# Shaping an antibody against the PH domain of Ras GTPase-activating protein 1

The target is the PH domain of bovine Ras GTPase-activating protein 1. The site spans several β-strands and their neighbouring loops, mixing hydrophobic side chains, charged residues and exposed backbone.

Target sequence: NIVKKGYLLKKGKGKRWKNLYFILEGSDAQLIYFESEKRATKPKGLIDLSVCSVYVVHDSLFGRPNCFQIVVQHFSEEHYIFYFAGETPEQAEDWMKGLQAFCN

Starting antibody Fv: VH: QVQLVQSGAEVKKPGASVKVSCKASGYNFFFSDIHWVRQAPGQGLEWMGRIRAAPGRTKYAPRLQDRVTMTRDTSTSTVYMELSSLRSEDTAVYYCARSFWTGDTYDRSLDYWGQGTTVTVSS VL: DVVMTQSPLSLPVTLGQPASISCKSSQSVLDLGYLDDLNWFQQRPGQSPRRLIYKVSDRASGVPDRFSGSGSGTDFTLKISRVEAEDVGVYYCMQSEQAPFTFGQGTRLEIK

Predicted structure:
Amino acid sequence: NIVKKGYLLKKGKGKRWKNLYFILEGSDAQLIYFESEKRATKPKGLIDLSVCSVYVVHDSLFGRPNCFQIVVQHFSEEHYIFYFAGETPEQAEDWMKGLQAFCN
Amino acid sequence: QVQLVQSGAEVKKPGASVKVSCKASGYNFFFSDIHWVRQAPGQGLEWMGRIRAAPGRTKYAPRLQDRVTMTRDTSTSTVYMELSSLRSEDTAVYYCARSFWTGDTYDRSLDYWGQGTTVTVSS
Amino acid sequence: DVVMTQSPLSLPVTLGQPASISCKSSQSVLDLGYLDDLNWFQQRPGQSPRRLIYKVSDRASGVPDRFSGSGSGTDFTLKISRVEAEDVGVYYCMQSEQAPFTFGQGTRLEIK
Repeated sequence: NIVKKGYLLKKGKGKRWKNLYFILEGSDAQLIYFESEKRATKPKGLIDLSVCSVYVVHDSLFGRPNCFQIVVQHFSEEHYIFYFAGETPEQAEDWMKGLQAFCN
Repeated sequence: QVQLVQSGAEVKKPGASVKVSCKASGYNFFFSDIHWVRQAPGQGLEWMGRIRAAPGRTKYAPRLQDRVTMTRDTSTSTVYMELSSLRSEDTAVYYCARSFWTGDTYDRSLDYWGQGTTVTVSS
Repeated sequence: DVVMTQSPLSLPVTLGQPASISCKSSQSVLDLGYLDDLNWFQQRPGQSPRRLIYKVSDRASGVPDRFSGSGSGTDFTLKISRVEAEDVGVYYCMQSEQAPFTFGQGTRLEIK
């Protein structure tokens, strides 16, 4: 089932931030994202939230407010870190709360 | 190299149970689902279910959900499929297969398959 | 359950000629409002299945470009532009959009 959906900024490869469409799927505790909401868009990625933690990111890291990160660190010495930003503090907080419900 | 290596052939009587293993190597086990697919002699492929490696959450085909159990051992990167109350119709080759993704990729397909395990159920 | 129906079930082909296999689903294979998760596998005699195509049209690593997939909604096609002797085997489509994942019945490709 879909717990939450909508657009959110995700830091891409390099220095760009992309406005991507995210679906938080509850039964498998996963986040799936797309270039846009449009039907024909292929999914770009999937994050299994059950092996992740979500943290606030200080504004100074990227010179941008409303940032947070998802850190994948279960059973691995290497960490995969994904960065996100809301356009408003409320949007970022809303997404963080939703994601944290499925994280460790 | 990604490998899925399965346990050896089994011969069982009706009413018994069988437990087949699938050991994963060559990749981060926790970014994957392991699926089980079986193929009766001369027949097509039937999806039995899958287990998500990290949390151990399962989904089973409704036809089999009362008889199938999938578990994993994270320390050995091994998945187990147990099928109980065996019938002659359960005679098949049982395959494990992987779905693998990272946060930057999406793949709900079965990209690597084990070698298969023959289970024969006979009186 | 989504039922996947393949045609033809038996496909004799002359070497070097094209082949085409149809796969139809009983309902649209959509999940969460995105593209169909439709896959194609090849099983050579005596071997495990091997992935050819996923996400309708994405070719798996190591698969020759003579294999291509297309389609949308409920109608999907696997094409082999020039059949080679090594292509003998059974081809299965599979939807992986919603559990239970379901396969077509298989299409046996043979050389005439």

All structures and binding outcomes here come from computation, not measurement. Numbering runs sequentially along each chain and follows no antibody scheme. Each round mutates the current lead, initially the starting design, and mutations carry forward only when they produce a new lead.

## CDR-H3 and CDR-L1 along the strands

If we swap in heavy-chain P55S+T105Y and light-chain L35Y, does the binder hold the target any differently? Yes, it is predicted to hold on far better, and this becomes the current lead.

Light-chain Leu35 only grazes target Thr41, whereas tyrosine lies against Ala40, Lys42 and Pro43. The backbone hydrogen bond from heavy-chain position 105 moves from target Leu46 to Lys44, while heavy-chain Thr102 takes over the bond to Leu46. Heavy-chain Ser55 stays peripheral, like the proline. Broader packing and extended backbone pairing probably help, though no single mutation can take the credit.

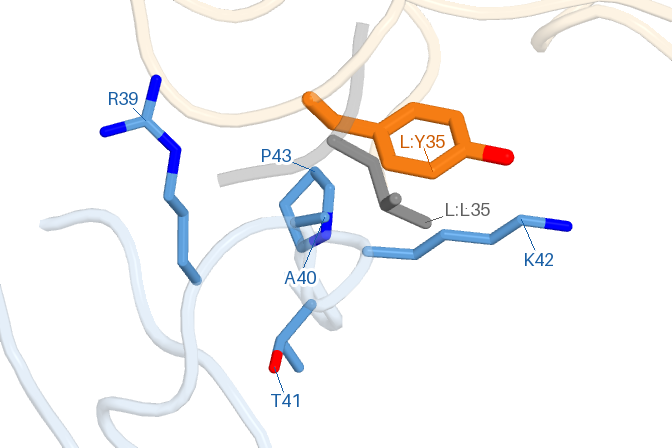
Light-chain L35Y beside target Ala40, Lys42 and Pro43, with the old side chain gray, the new one orange and the target's residues blue. Dashes in these pictures mark polar contacts in a single prediction; some don't hold up in repeat predictions, and the text doesn't count them.

Where does heavy-chain G103F with light-chain D31Y stand relative to the current lead? Ahead in predicted binding, so both mutations stay.

Heavy-chain Phe103 keeps glycine's backbone hydrogen bond to target Tyr33 and adds a ring against Ile47, Val72, Tyr80 and Phe82. Light-chain position 31 trades a salt bridge with target Arg39 for a hydrogen bond to Gln30 and packing on Ile32. Covering hydrophobic surface seems to outweigh the losses, which include heavy-chain Asp104's salt bridge with target Lys10.

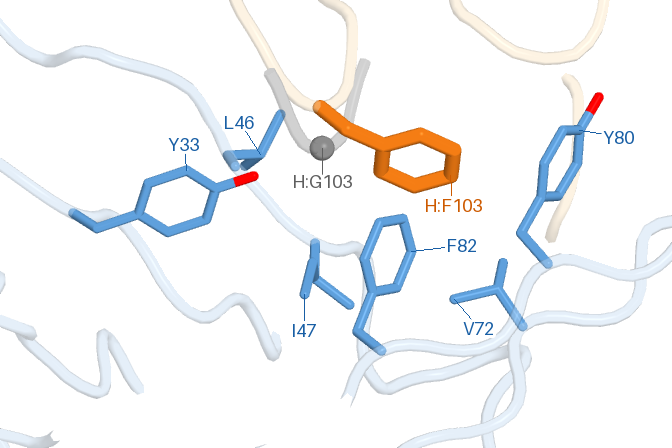
Heavy-chain G103F among target Tyr33, Ile47, Val72, Tyr80 and Phe82.

Does heavy-chain R57Y+D104N with light-chain Y34N weaken the interaction? No, the modelled interaction is essentially unaffected.

Light-chain Asn34 gives up tyrosine's packing on target Tyr21, Ile23 and Glu37, but hydrogen-bonds to Thr41 and the backbone of Lys38 and Lys42. Heavy-chain Tyr57 settles against target Ser50, and heavy-chain position 104 remains marginal. The new polar contacts may offset the lost ring.

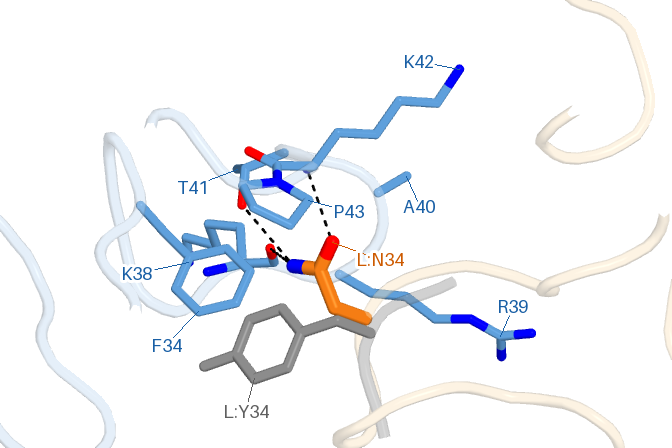
Light-chain Y34N near target Phe34, Lys38, Thr41 and Lys42.

## CDR-H1 and the flanks of the site

Suppose we introduce heavy-chain F31S+K59Y. Is that an upgrade for binding? No, it is a predicted downgrade.

Heavy-chain Phe31 rests against target His74 and Tyr80, and heavy-chain Lys59 forms a salt bridge with target Asp28. Neither replacement makes a lasting contact. Aromatic packing and a charge pair disappear together, so their costs cannot be separated here.

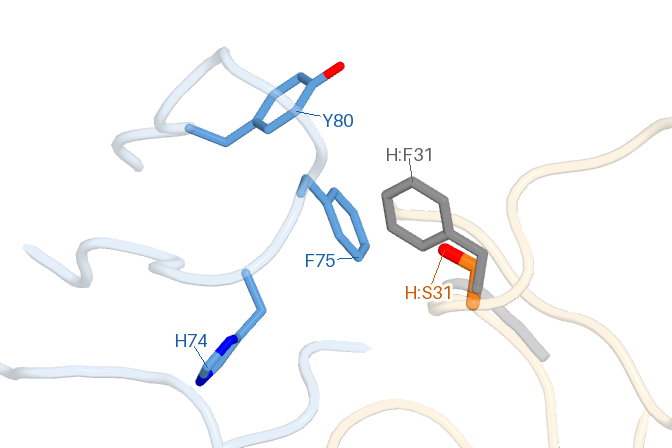
Heavy-chain F31S beside target His74, Phe75 and Tyr80.

With heavy-chain N28T+T102S and light-chain Y34F, does the binder's grip change? Yes, the computed grip improves, and this variant becomes the current lead.

Light-chain Phe34 loses tyrosine's hydrogen bond to the target's Glu37 backbone, but keeps its packing and adds Thr41. Heavy-chain Ser102 preserves the backbone bond to target Leu46. Heavy-chain position 28 remains at the fringe, while its neighbour Phe29 gains contact with target Phe75 and heavy-chain Phe31 loosens. These mixed changes do not clearly explain the gain.

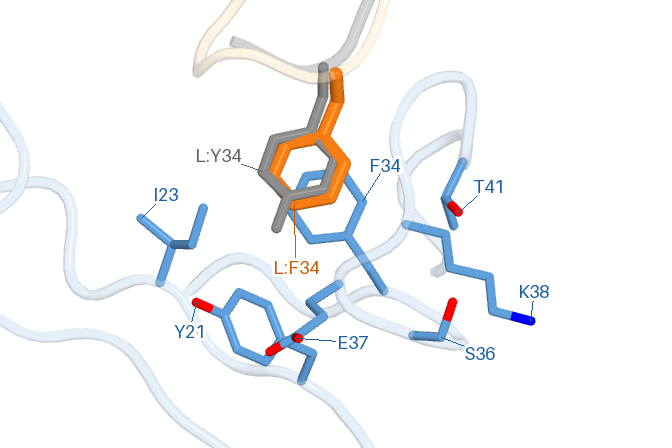
Light-chain Y34F among target Tyr21, Ile23, Phe34, Glu37 and Thr41.

How does heavy-chain S55R with light-chain F34L+D58E compare with the current lead? The two are level in predicted binding.

Heavy-chain Arg55 reaches further than serine, engaging target Ser50, Val51 and Asn104. Light-chain Leu34 loses the ring's contacts with target Tyr21 and Ile23, while light-chain Glu58 preserves the salt bridge with target Lys42. Gains and losses may cancel.

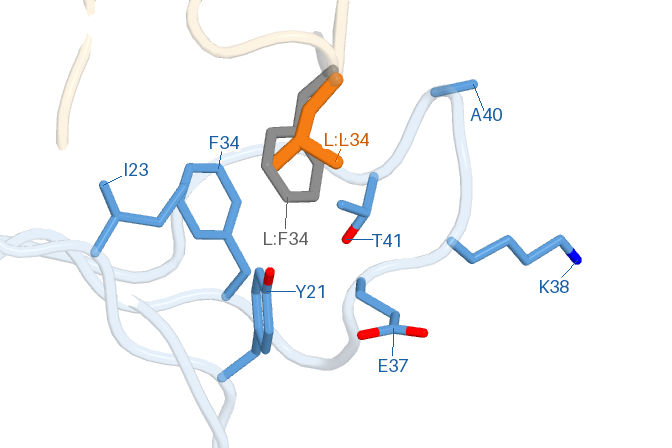
Light-chain F34L beside target Tyr21, Ile23, Phe34 and Ala40.

Does heavy-chain F29L+F31V weaken the interaction? Yes, it is predicted to.

Heavy-chain Leu29 merely brushes target Phe75, where phenylalanine packs, and heavy-chain Val31 loses an already faint contact with target Tyr80. Heavy-chain Trp101 also slips off target Asp48. Both replacements are hydrophobic, so this aromatic edge of the site probably needs the reach or flat face of a ring.

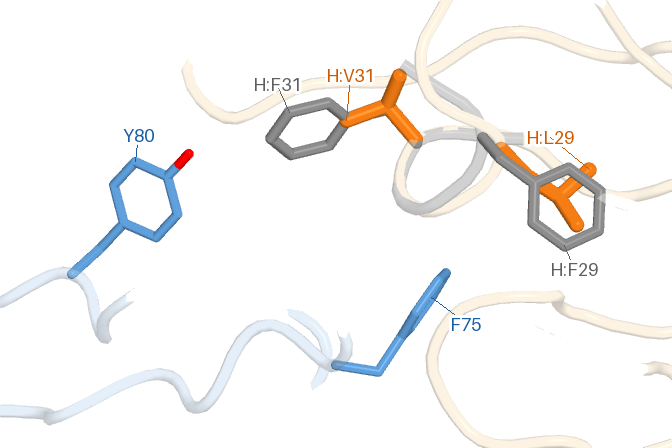
Heavy-chain F29L+F31V near target Phe75 and Tyr80.

## Around target Leu46 and Phe34

Would heavy-chain R57Y+S102L with light-chain F34V be an upgrade? No, the prediction is a large downgrade.

Heavy-chain Leu102 keeps the backbone bond to target Leu46, but neighbouring heavy-chain Phe103 loses target Ile47. Light-chain Val34 no longer packs against target Tyr21, Ile23 or Glu37, and heavy-chain Tyr57 exchanges a hydrogen bond to target Ser27 for packing on Ser50. Leucine may be too bulky where serine and threonine fit, although this round does not isolate it.

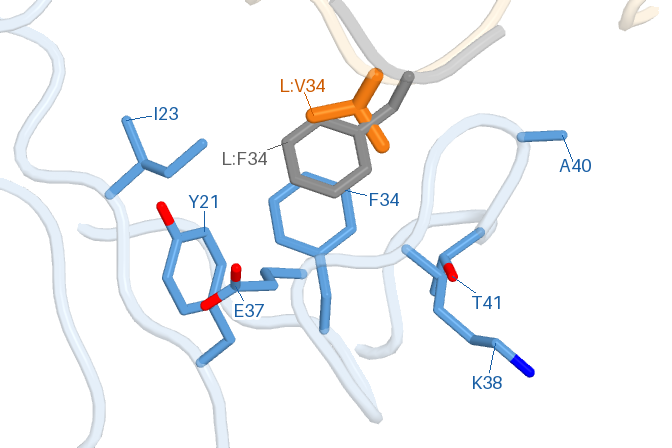
Light-chain F34V near target Tyr21, Ile23, Phe34 and Glu37.

If we make heavy-chain W101Y+Y106F and light-chain Y31F, does the binder hold on differently? Yes, its predicted hold weakens.

Heavy-chain Trp101 spans target Leu46 and Asp48, while the smaller tyrosine covers only Leu46. Heavy-chain Phe106 retains its packing but lacks the hydroxyl to bond with target Gln30. Light-chain Phe31 still meets target Ile32, so the contacts point tentatively to the heavy-chain changes.

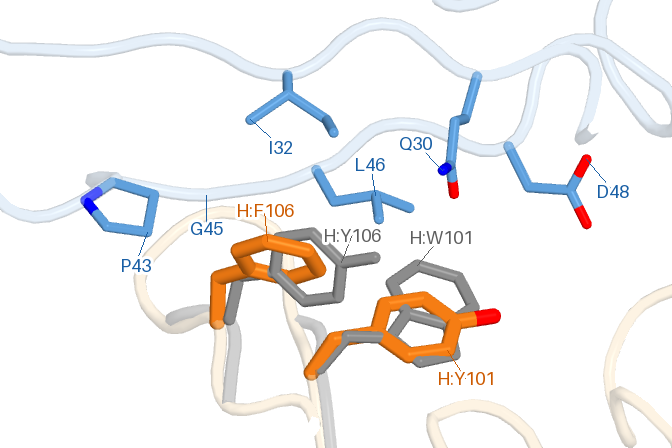
Heavy-chain W101Y+Y106F with target Gln30, Ile32, Leu46 and Asp48.

Where does heavy-chain W101Y+Y106F stand when paired with light-chain F34H instead? Behind the current lead in computed binding.

The same contacts with target Asp48 and Gln30 disappear. Light-chain His34 loses packing on target Ile23 and Thr41 but hydrogen-bonds to the backbone of Lys38. A setback with either light-chain partner casts suspicion on the shared heavy-chain pair.

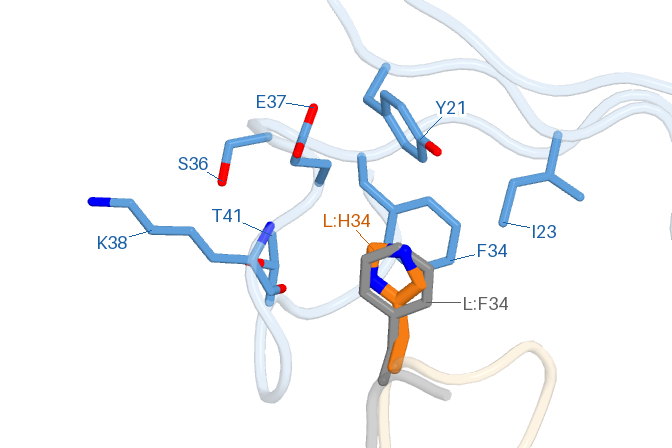
Light-chain F34H among target Tyr21, Ile23, Phe34 and Lys38.

## CDR-H2 and the target's polar loops

Does heavy-chain K59A with light-chain F34L loosen the interaction? No, predicted binding is about the same.

Heavy-chain Ala59 gives up lysine's bonds to target Ser27 and Asp28, which suggests that they are dispensable. Light-chain Leu34 covers less surface than phenylalanine, but light-chain Leu32 and Tyr35 close in on target Phe34, perhaps compensating.

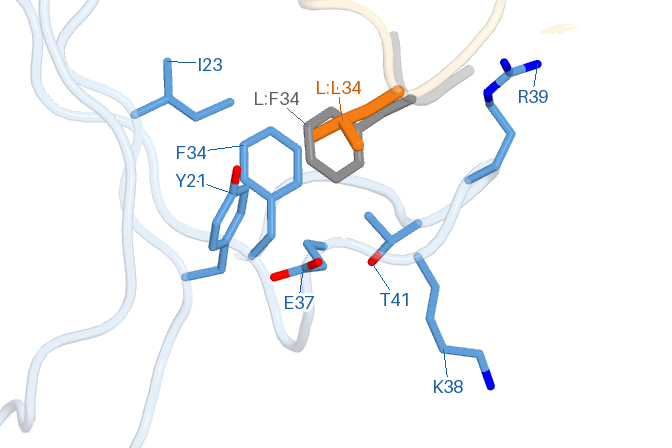
Light-chain F34L with target Tyr21, Ile23, Phe34 and Thr41.

Suppose we swap in heavy-chain R52Q+R57Q+Y106F. Is binding upgraded? No, it is modelled as a downgrade.

The glutamines lose the arginines' hydrogen bonds to target Gln30 and the Ser27 backbone. Heavy-chain Phe106 keeps its packing but also drops its bond to Gln30. Stripping that target glutamine of both partners is a plausible cause.

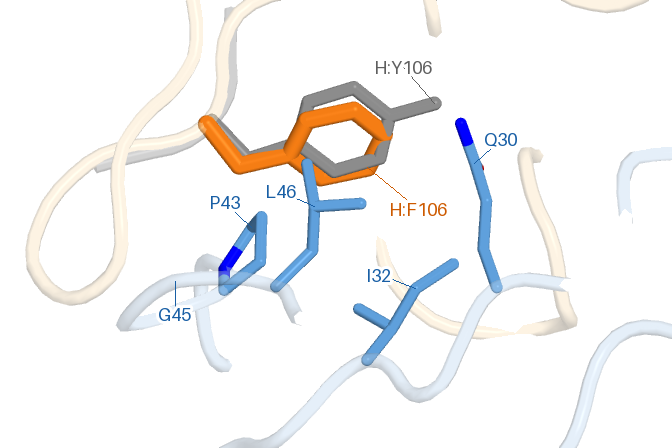
Heavy-chain Y106F beside target Gln30, Ile32, Pro43 and Leu46.

Does heavy-chain R50E with light-chain L30I+F34W alter the binder's hold? Not really; the predicted hold is much as before.

Heavy-chain Glu50 loses arginine's salt bridge with target Asp28, but heavy-chain Arg57 moves onto that residue and may compensate. Light-chain Trp34 covers much the same patch as phenylalanine, and light-chain Ile30 sheds only a glancing contact with target Arg39.

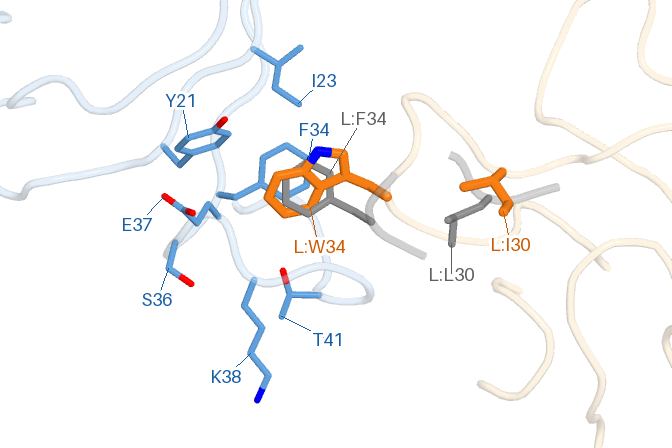
Light-chain L30I+F34W with target Tyr21, Ile23, Phe34 and Glu37.

## From target Pro43 to Val51

Where does heavy-chain S55D+Y106A with light-chain Y35F rank for binding? It is predicted to fall far behind the current lead.

Heavy-chain Ala106 keeps target Pro43 but loses tyrosine's contacts with Gln30, Ile32 and Leu46. Heavy-chain Asp55 gains a hydrogen bond to target Ser50, yet brings negative charge close to Asp48. Light-chain Phe35 still rests on target Pro43. A packing gap and charge repulsion could both contribute.

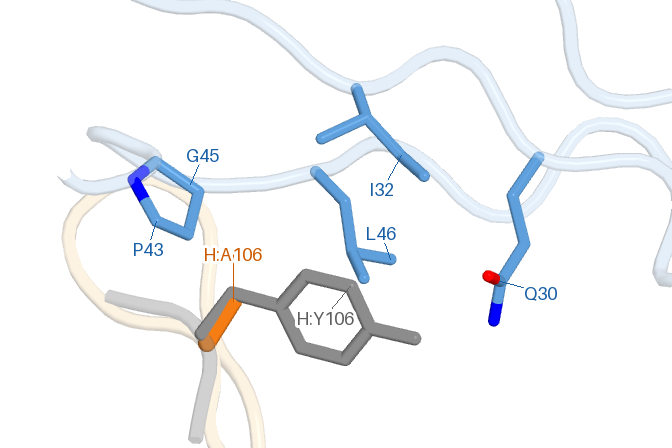
Heavy-chain Y106A among target Gln30, Ile32, Pro43 and Leu46.

Does heavy-chain F103Y+Y106F with light-chain F34V weaken the interaction? No, its computed strength hardly changes.

Heavy-chain Tyr103 stays on the hydrophobic patch, exchanging target Val72 for packing and a hydrogen bond with His74. That may balance heavy-chain Phe106's lost bond to target Gln30 and light-chain Val34's smaller footprint. Both of those mutations appear in earlier setbacks, yet are tolerated in this company.

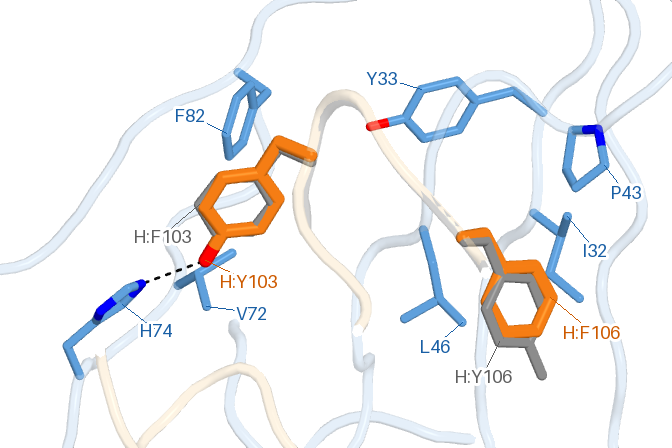
Heavy-chain F103Y+Y106F with target Ile32, Leu46, Val72, His74 and Phe82.

Would heavy-chain F31Q+W101Y+Y106E be a step up? No, it is a large predicted step down.

Heavy-chain Glu106 loses target Gln30 and Ile32 and places a charge against nonpolar Pro43 and Leu46, which is probably costly. Heavy-chain Tyr101 again misses target Asp48, and heavy-chain Gln31 loses the faint contact with target Tyr80. All three may share the blame.

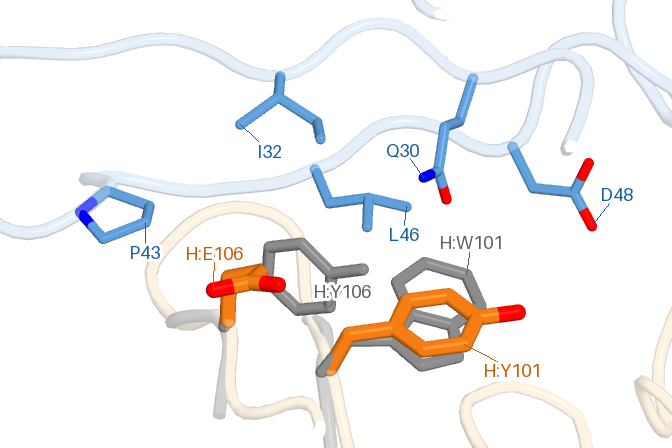
Heavy-chain W101Y+Y106E near target Gln30, Ile32, Pro43, Leu46 and Asp48.

If we introduce heavy-chain S55N+S102T, does the grip differ? Not really; it is predicted to stay about the same.

Heavy-chain Asn55 hydrogen-bonds to target Asp48 and Ser50, which serine only skims, while heavy-chain Thr102 keeps the backbone bond to target Leu46. Heavy-chain Arg57 loses its bond to target Ser27. The new hydrogen bonds may earn little because they replace bonds to water.

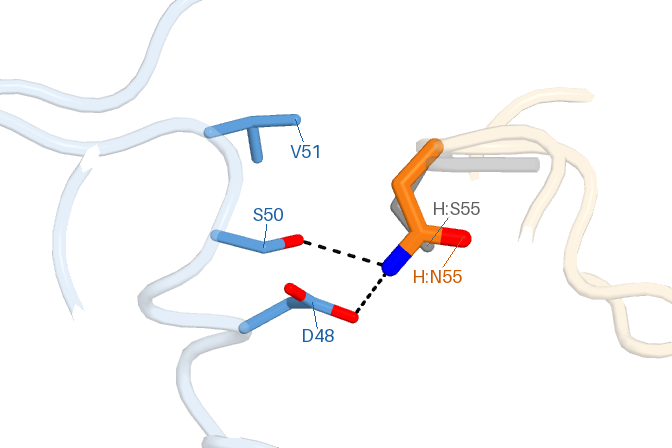
Heavy-chain S55N beside target Asp48, Ser50 and Val51.

Suppose we make heavy-chain W101K+Y105R. Is that an upgrade? No, expected binding is far worse.

Heavy-chain Lys101 retains target Leu46 but loses Asp48, and heavy-chain Arg105 keeps the backbone bond to target Lys44. The contact changes look too modest to explain the drop. Replacing two rings with positive charges near the target's Lys42 and Lys44 may cause repulsion or unsettle CDR-H3.

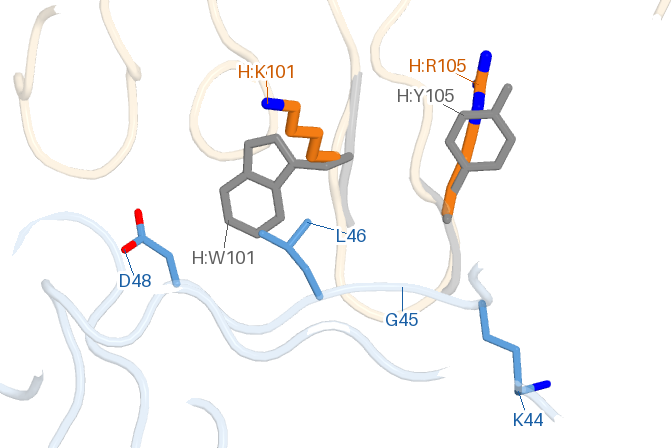
Heavy-chain W101K+Y105R along target Lys44, Gly45, Leu46 and Asp48.

## The whole interface

The best design comes from the fifth round and is predicted to bind far better than the start, with a confidently modelled interface. It carries heavy-chain N28T+P55S+T102S+G103F+T105Y and light-chain D31Y+Y34F+L35Y.

Its sequence: VH: QVQLVQSGAEVKKPGASVKVSCKASGYTFFFSDIHWVRQAPGQGLEWMGRIRAASGRTKYAPRLQDRVTMTRDTSTSTVYMELSSLRSEDTAVYYCARSFWSFDYYDRSLDYWGQGTTVTVSS VL: DVVMTQSPLSLPVTLGQPASISCKSSQSVLYLGFYDDLNWFQQRPGQSPRRLIYKVSDRASGVPDRFSGSGSGTDFTLKISRVEAEDVGVYYCMQSEQAPFTFGQGTRLEIK

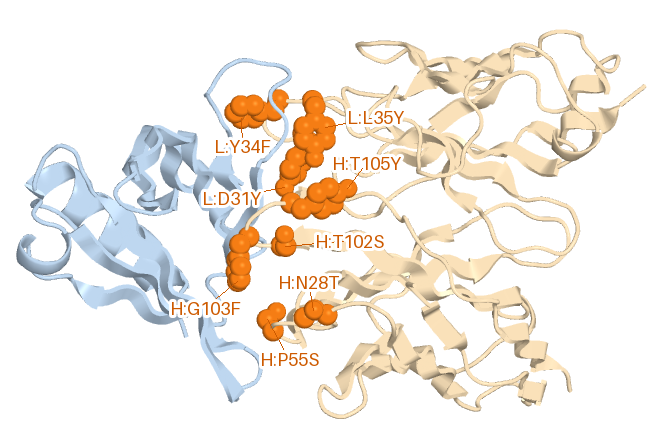
The whole final complex, with the target pale blue, the binder pale orange and side chains that differ from the start as orange spheres.

The predictions favor an aromatic CDR-H3 whose backbone pairs with target Lys44 and Leu46. Heavy-chain position 103 suits phenylalanine or tyrosine against target Ile47, Tyr80 and Phe82. Heavy-chain position 106 suits a ring over target Ile32, Pro43 and Leu46, preferably tyrosine, which joins heavy-chain Arg52 in bonding to Gln30. Heavy-chain Trp101, Tyr105 and a small serine or threonine at 102 complete this core.

On the flanks, the predictions favor heavy-chain phenylalanines at 29 to 31 near target Phe75, and light-chain tyrosines at 31 and 35 against target Ile32 and Pro43. Light-chain position 34 packs broadly as phenylalanine but accepts varied replacements, and either salt bridge to target Asp28 appears expendable on its own.

Because the mutations come in groups, the warnings are inferences. The predictions favor avoiding smaller side chains in place of the CDR-H1 rings and, elsewhere in the heavy chain, bulk at 102, alanine or glutamate at 106, positive charges at 101 and 105, and an acid at 55 beside target Asp48.